Q: The target is a ketosteroid isomerase homolog from Pseudomonadota: MNIEIIHLTSQWDKSVANCDSGSLAKDYIENVEVFDIGTQLVGCEKYKALWNSCFPYFGKSPKVSRRKVKLYAGNDLAFMHFYSKVSGSKIANPDEQPWCRTTVCFQKLSGEWFVVHEHVSMPIDFEKGVPALIMGEP

The starting nanobody, numbered sequentially rather than by an antibody scheme: EVQLVESGGGLVQAGESLRLSCAASGSTLPIIYMGWYRQPPGKQREGVAAISNIDRIYYAESVKGRFAISKANAKNTVYLQMNSLRPEDTAVYYCKVLAAYFLYWGQGTQVTVSS

In silico complex, binder last:
Amino acid sequence: MNIEIIHLTSQWDKSVANCDSGSLAKDYIENVEVFDIGTQLVGCEKYKALWNSCFPYFGKSPKVSRRKVKLYAGNDLAFMHFYSKVSGSKIANPDEQPWCRTTVCFQKLSGEWFVVHEHVSMPIDFEKGVPALIMGEP
Amino acid sequence: EVQLVESGGGLVQAGESLRLSCAASGSTLPIIYMGWYRQPPGKQREGVAAISNIDRIYYAESVKGRFAISKANAKNTVYLQMNSLRPEDTAVYYCKVLAAYFLYWGQGTQVTVSS
């Protein structure tokens, strides 16, 4: 278990709870690549803008929930994957919200861990042509 | 902040038609799809029809050819035209909207089809 990555993840969650995109991106490399469910982007400025566009819809003190967390870490590369969702005071019916699948990739640069890639997805129902929502406990 | 308001339910005779509407009010993240689910008496909620932001349409087999889904993007509104209604179509009908990461449900509107 990599204590440094767990700490980085905990700090990220606190940044979400504070709706603070600057703090949220502090451990991301400048040219980070992010694949999100509705778009893809390159760069910390675009990553912060994405979160800033979302924060008003969460409400106060948004909370990140994770399930089935798996962390694979070597000396200077790591990745972690889990199911995740964000709750908040403006998100109705929180128990009926779907899970996303998230992978976060890390690289140790000059003795410090940074996020180099993040991928957030939902599965597709091929017959219906819409997301196959992950509901309940994944 | 997002609220879904369904309307158009009621009591009808078998063979008649109803048109449901669902308007999404408030600011939303981009809508991925809108659709209709129903809960028949004593049964689980089941999917009826859906329309995506790229106009891909799905119908449950039990309603294909009788129901038609459509949307008015400028109004964030989805419609369900229900023709040739049968007693087994009796249910509470719910609007469902996926807006980016978040799922929203309406309060439901009762449709009762008497024989």

A: Every structure and change in binding here is a prediction, not a measurement.

Q: The first round is Leu29Phe in the binder's CDR1, where leucine rests on the target's helical Tyr57. Is it worth synthesizing for tighter binding?

A: No, it is predicted to bind worse. Phenylalanine reaches the target's Ser53 and Cys54 as well, and binder Thr28 gains hydrogen bonds to Tyr57, so the contacts don't explain the decline.

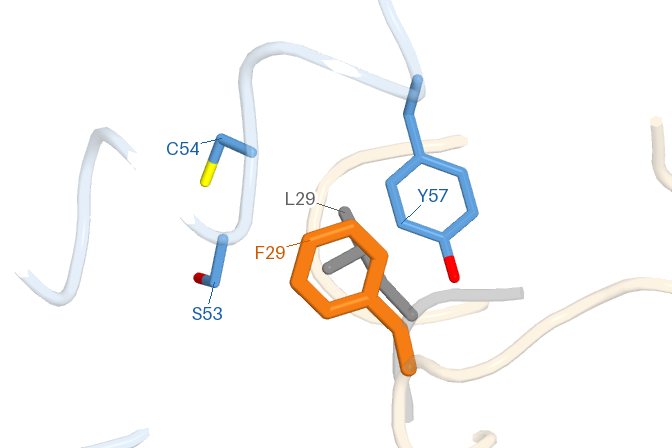
Leu29Phe, with the old side chain gray, the new one orange, and the target's Ser53, Cys54 and Tyr57 blue. Throughout, dashed lines are the polar contacts of just the one model drawn; the text goes by what most predictions agree on, which may be fewer bonds.

Q: In CDR3, Ala100 only grazes the target's Ile37 and Met122. Would Ala100Trp be worth keeping?

A: Yes, predicted binding improves, and it enters the baseline. Tryptophan hydrogen-bonds to the target's Asp36 and lies against Leu50, Trp51, Cys54 and Phe58. It probably fills a hydrophobic hollow that alanine leaves empty. CDR1 also gains hydrogen bonds to the target's helix, though a few contacts elsewhere go.

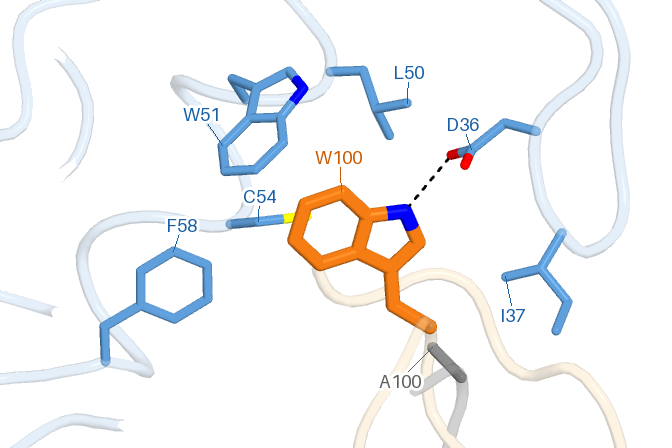
Ala100Trp with the target's Asp36, Ile37, Leu50, Trp51, Cys54 and Phe58.

Q: Pro30 brushes the target's Leu50 and Cys54, and CDR2's Ser52 brushes its Gly129. Hypothetically, would Pro30Ala with Ser52Thr leave this nanobody a weaker binder or a stronger one?

A: Weaker, by prediction. Alanine makes no steady contact, threonine only skims the target's loop, and binder Thr28 loses its hydrogen bond to the target's Ser53. Proline may brace CDR1, but either edit could be responsible.

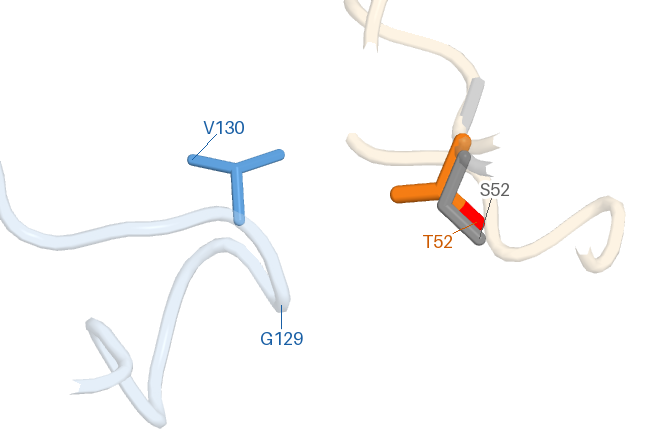
Ser52Thr with the target's Gly129 and Val130.

Q: Leu29 now rests on the target's Cys54 and Tyr57. Does Leu29Met improve the fit?

A: Yes, modelled binding improves, and methionine joins the baseline. It keeps both partners, while binder Pro30 settles onto the target's Leu50. A flexible, unbranched chain may fit this helix more easily.

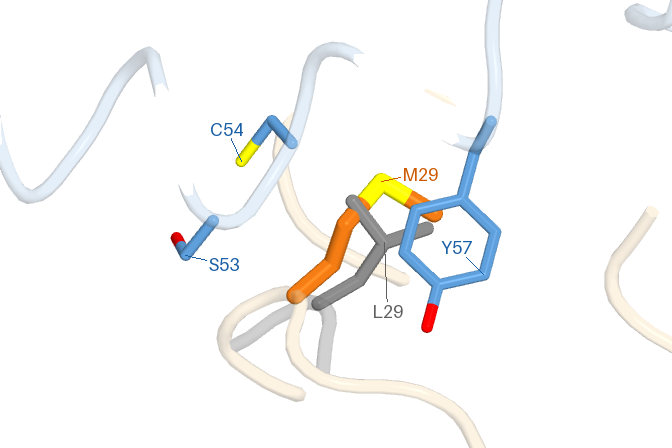
Leu29Met with the target's Ser53, Cys54 and Tyr57.

Q: CDR3's Leu103 touches the target's Leu133 and hydrogen-bonds through its backbone to Gln97, while binder Ser52 grazes the target's Gly129. Is Ser52His with Leu103Thr worth making?

A: No, it is expected to bind far worse. No reliable bound structure emerges, so there are no contacts to interpret, and neither edit can be singled out.

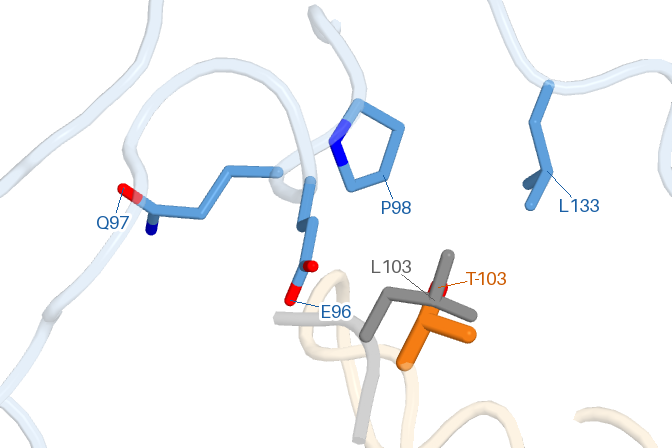
Leu103Thr with the target's Glu96, Gln97, Pro98 and Leu133.

Q: CDR3's Leu98 sits against the target's Met122 and Pro131. Would Leu98Arg be worth adopting?

A: No, predicted binding falls sharply, and the binder's placement becomes uncertain. A long, charged side chain probably suits these nonpolar partners poorly.

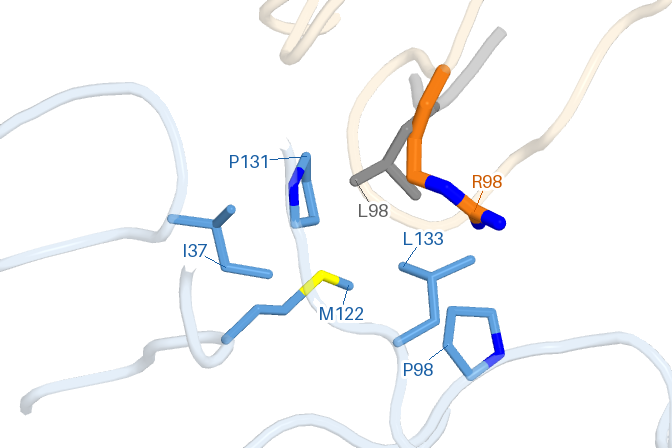
Leu98Arg with the target's Ile37, Pro98, Met122, Pro131 and Leu133.

Q: Given Leu103's contacts with the target's Gln97 and Leu133, would Leu103Asn alone help or hurt?

A: It hurts greatly in the prediction. Asparagine keeps the backbone bond and adds a hydrogen bond to the target's Glu96 backbone, but leaves Leu133. Several CDR1 hydrogen bonds also go. The new polar contact seemingly cannot replace leucine's nonpolar fit.

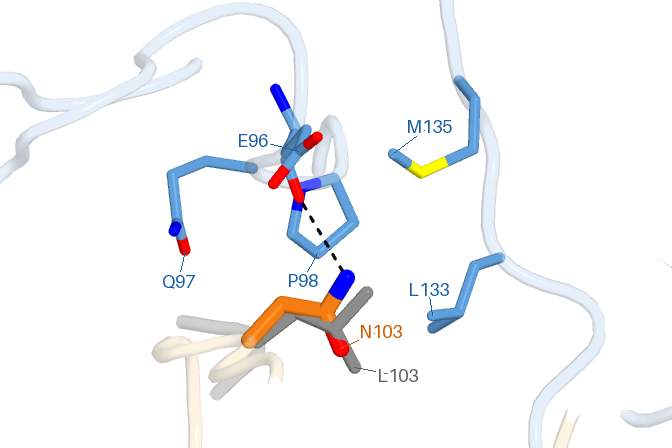
Leu103Asn with the target's Glu96, Gln97, Pro98, Leu133 and Met135.

Q: CDR1's Ser27 skims the target's Tyr57, and Leu103 lies on its Leu133. Does Ser27Ala with Leu103Phe improve complementarity?

A: No, computed binding is much weaker, with no trustworthy arrangement of the complex. Being hydrophobic may not suffice at position 103, though the serine edit clouds that inference.

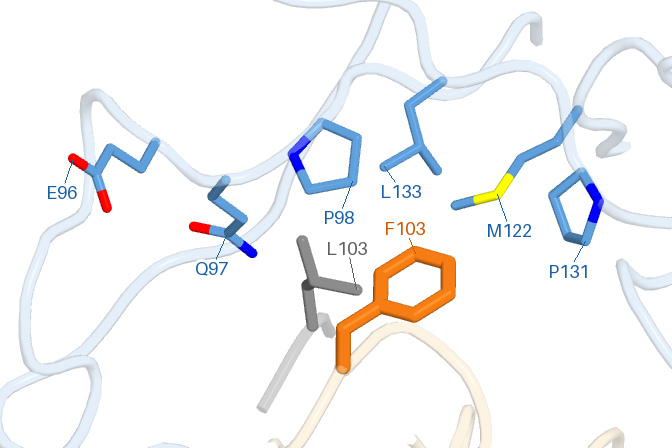
Leu103Phe with the target's Glu96, Gln97, Pro98, Met122, Pro131 and Leu133.

Q: Met29 lies against the target's Cys54 and Tyr57. Is Met29Tyr worth synthesizing?

A: No, it is predicted to bind far worse. Tyrosine keeps both partners, but binder Val2 leaves the target's Tyr57 and Thr28 loses its bond to Ser53. Taken with phenylalanine, this suggests that a rigid ring sits awkwardly here.

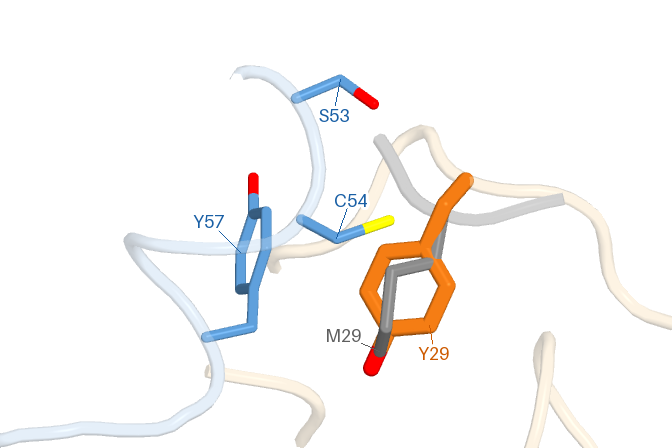
Met29Tyr with the target's Ser53, Cys54 and Tyr57.

Q: Trp100 bonds to the target's Asp36 and nestles against its helical residues. Would Trp100Gly be worth keeping?

A: No, modelled binding drops steeply. Glycine has no lasting contact, and the CDR1 hydrogen bonds that came with tryptophan disappear. The large ring probably anchors both loops.

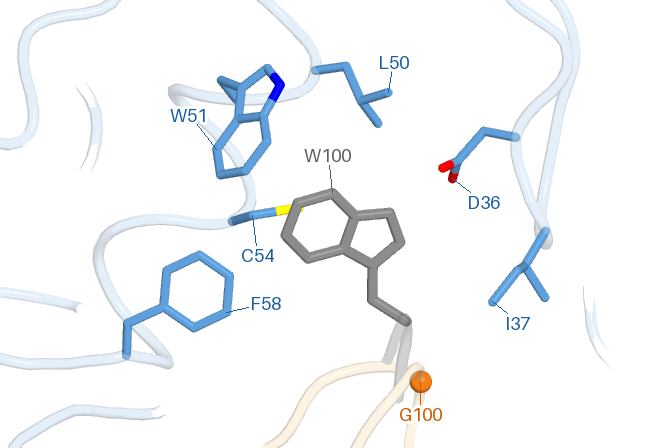
Trp100Gly with the target's Asp36, Ile37, Leu50, Trp51, Cys54 and Phe58.

Q: CDR3's Phe102 meets the target's Phe58, Val86 and Ile91. Would Phe102Met weaken binding or strengthen it?

A: It is predicted to weaken it. Methionine keeps Phe58 and Ile91 but trades Val86 for Gln97. A broad ring likely covers this hydrophobic patch more fully.

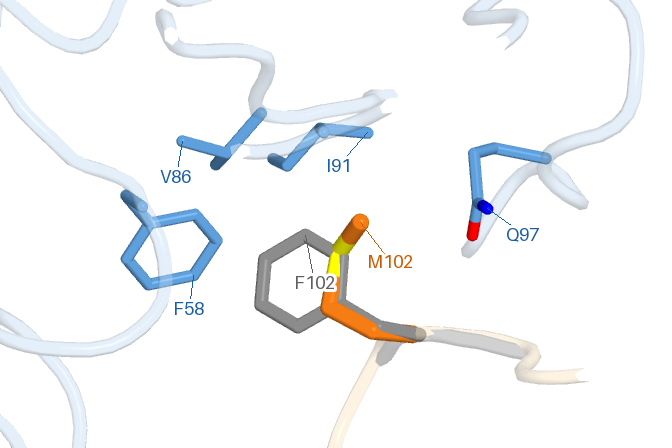
Phe102Met with the target's Phe58, Val86, Ile91 and Gln97.

Q: CDR1's Tyr33 rests on the target's Val130 and Pro131. Does Tyr33His improve the fit?

A: No, predicted binding is about the same, so the baseline keeps tyrosine. Histidine touches the same two residues, suggesting that a smaller ring suffices.

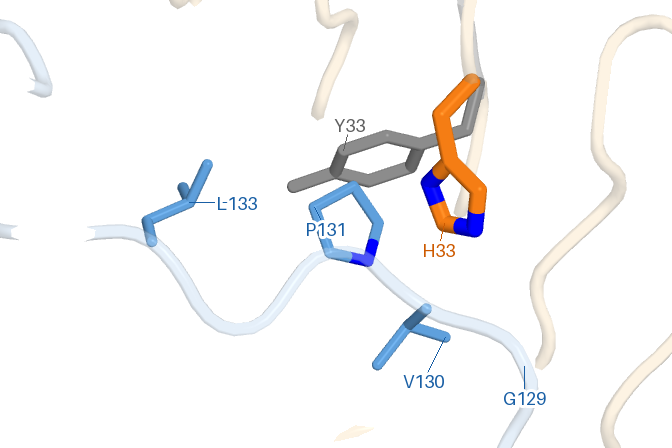
Tyr33His with the target's Gly129, Val130, Pro131 and Leu133.

Q: CDR1's Ile32 contacts the target's Ile37, and Ser52 grazes its Gly129. Is Ile32Thr with Ser52Tyr worth making?

A: No, expected binding is far weaker. Threonine still meets Ile37, and tyrosine spreads over the target's Ile124, Gly129, Val130 and Pro131, while binder Leu98 loses Pro131. Tyrosine may crowd that loop, or threonine may be too polar for its partner.

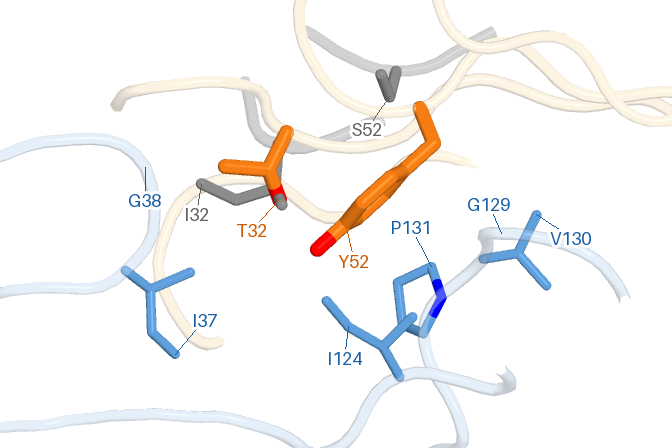
Ser52Tyr and Ile32Thr with the target's Ile37, Gly38, Ile124, Gly129, Val130 and Pro131.

Q: Lys96, at the base of CDR3, hardly reaches the target's Leu133. Would Lys96Leu be worth adopting?

A: No, computed binding declines greatly. Leucine finds no steady partner, and the binder's Val2, Gly26 and Thr28 lose contacts with the target's helix. Lysine may act indirectly, by supporting the binder's loops.

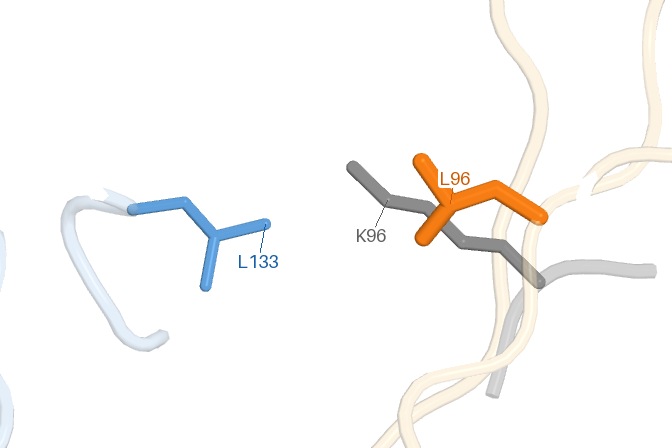
Lys96Leu with the target's Leu133.

Q: CDR3's Tyr101 hydrogen-bonds to the target's Asp36 and touches Ile37, Cys100 and Val120. Would Tyr101Ile help or hurt, paired with Lys96Asn at the lysine skimming the target's Leu133?

A: The pair is predicted to hurt badly. Isoleucine meets the target's Ile37, Phe58, Cys100 and Met122 but cannot bond to Asp36, and asparagine has no stable contact. The same helix contacts vanish as with Lys96Leu, so losing lysine might account for much of this.

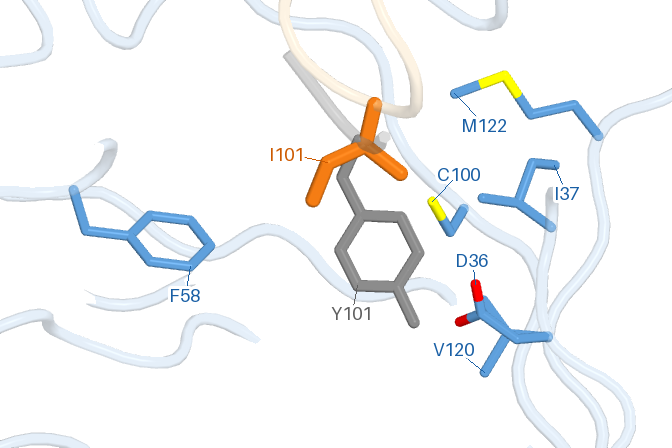
Tyr101Ile with the target's Asp36, Ile37, Phe58, Cys100, Val120 and Met122.

Q: CDR2's Arg56 bonds to the backbone of the target's Phe126 and Glu127, and Leu103 meets its Gln97 and Leu133. Does Arg56Val with Leu103Gln improve complementarity?

A: No, modelled binding is far worse, and no dependable complex emerges. Valine cannot make arginine's side-chain hydrogen bonds, and glutamine is polar like the earlier asparagine, so either could contribute.

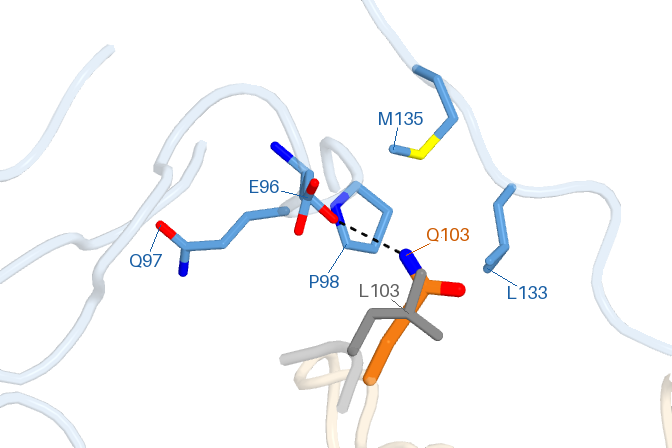
Leu103Gln with the target's Glu96, Gln97, Pro98, Leu133 and Met135.

Q: Ser27 brushes the target's Tyr57, and CDR2's Tyr58 leans on its Lys128. Is Ser27Asn with Tyr58Trp worth synthesizing?

A: Yes, it is predicted to bind better, and both edits enter the baseline. Each keeps its partner, and binder Ile32 regains the target's Pro131. Tryptophan may offer the lysine a broader face, but neither edit can be credited alone.

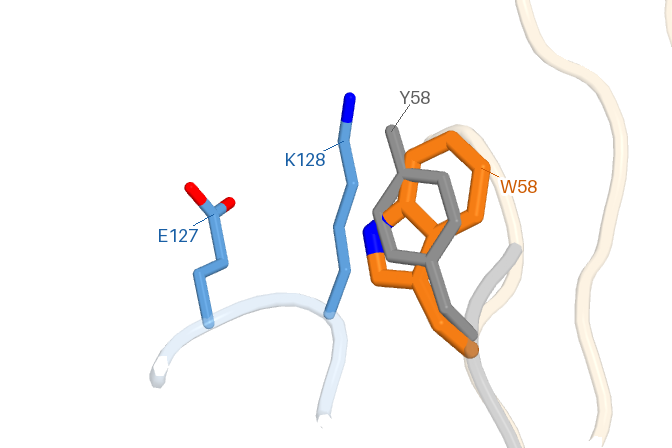
Tyr58Trp with the target's Glu127 and Lys128.

Q: Pro30 sits on the target's Leu50, and Phe102 on its Phe58, Val86 and Ile91. Would Pro30Gln with Phe102Leu be worth keeping?

A: No, predicted binding declines. Glutamine leaves Leu50 and bonds to the target's Gly38 backbone, while binder Thr28 loses its bond to the target's Ser53. Leucine, like methionine, misses Val86. Either edit may be costly.

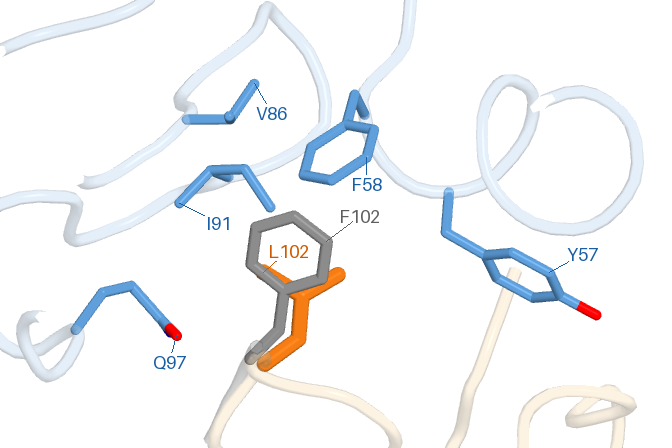
Phe102Leu with the target's Tyr57, Phe58, Val86, Ile91 and Gln97.

Q: Which design comes out best?

A: The one carrying Ser27Asn, Leu29Met, Tyr58Trp and Ala100Trp. It has a confidently modelled interface and is predicted to bind far better than the start: EVQLVESGGGLVQAGESLRLSCAASGNTMPIIYMGWYRQPPGKQREGVAAISNIDRIWYAESVKGRFAISKANAKNTVYLQMNSLRPEDTAVYYCKVLAWYFLYWGQGTQVTVSS

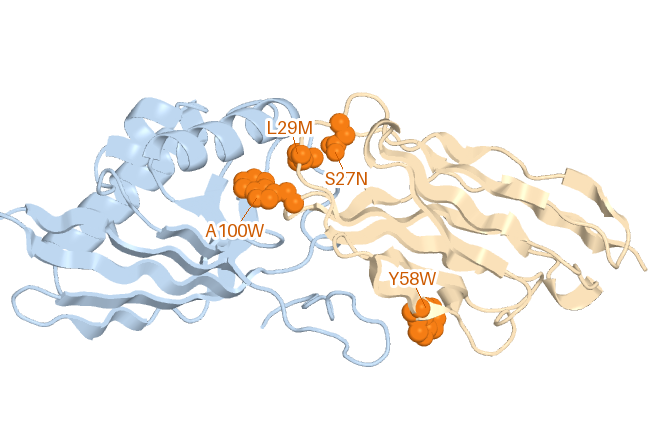
The final complex, with the target pale blue, the binder pale orange and the changed side chains as orange spheres.

Q: What does this target want from a binder?

A: The predictions favor an aromatic CDR3 core. Trp100 fills the space by the target's Trp51, Cys54 and Phe58, and it and Tyr101 both hydrogen-bond to the target's Asp36. Binder Phe102 covers the target's Phe58, Val86 and Ile91. On either side, they favor leucines at binder positions 98 and 103, against the target's Met122, Pro131 and Leu133.

In CDR1, they favor flexible Met29 on the target's helix, with Gly26 and Thr28 supplying hydrogen bonds. Position 33 accepts tyrosine or histidine. Asn27 and Trp58 are supported only as a pair, and the case for keeping Pro30, Ile32, Ser52, Arg56 and Tyr101 also rests on paired edits.

They disfavor rings at binder position 29, arginine at 98, small residues at 100, aliphatic chains at 102, a polar residue at 103, and replacing Lys96, however little it touches. Extra contacts alone do not ensure better predicted binding.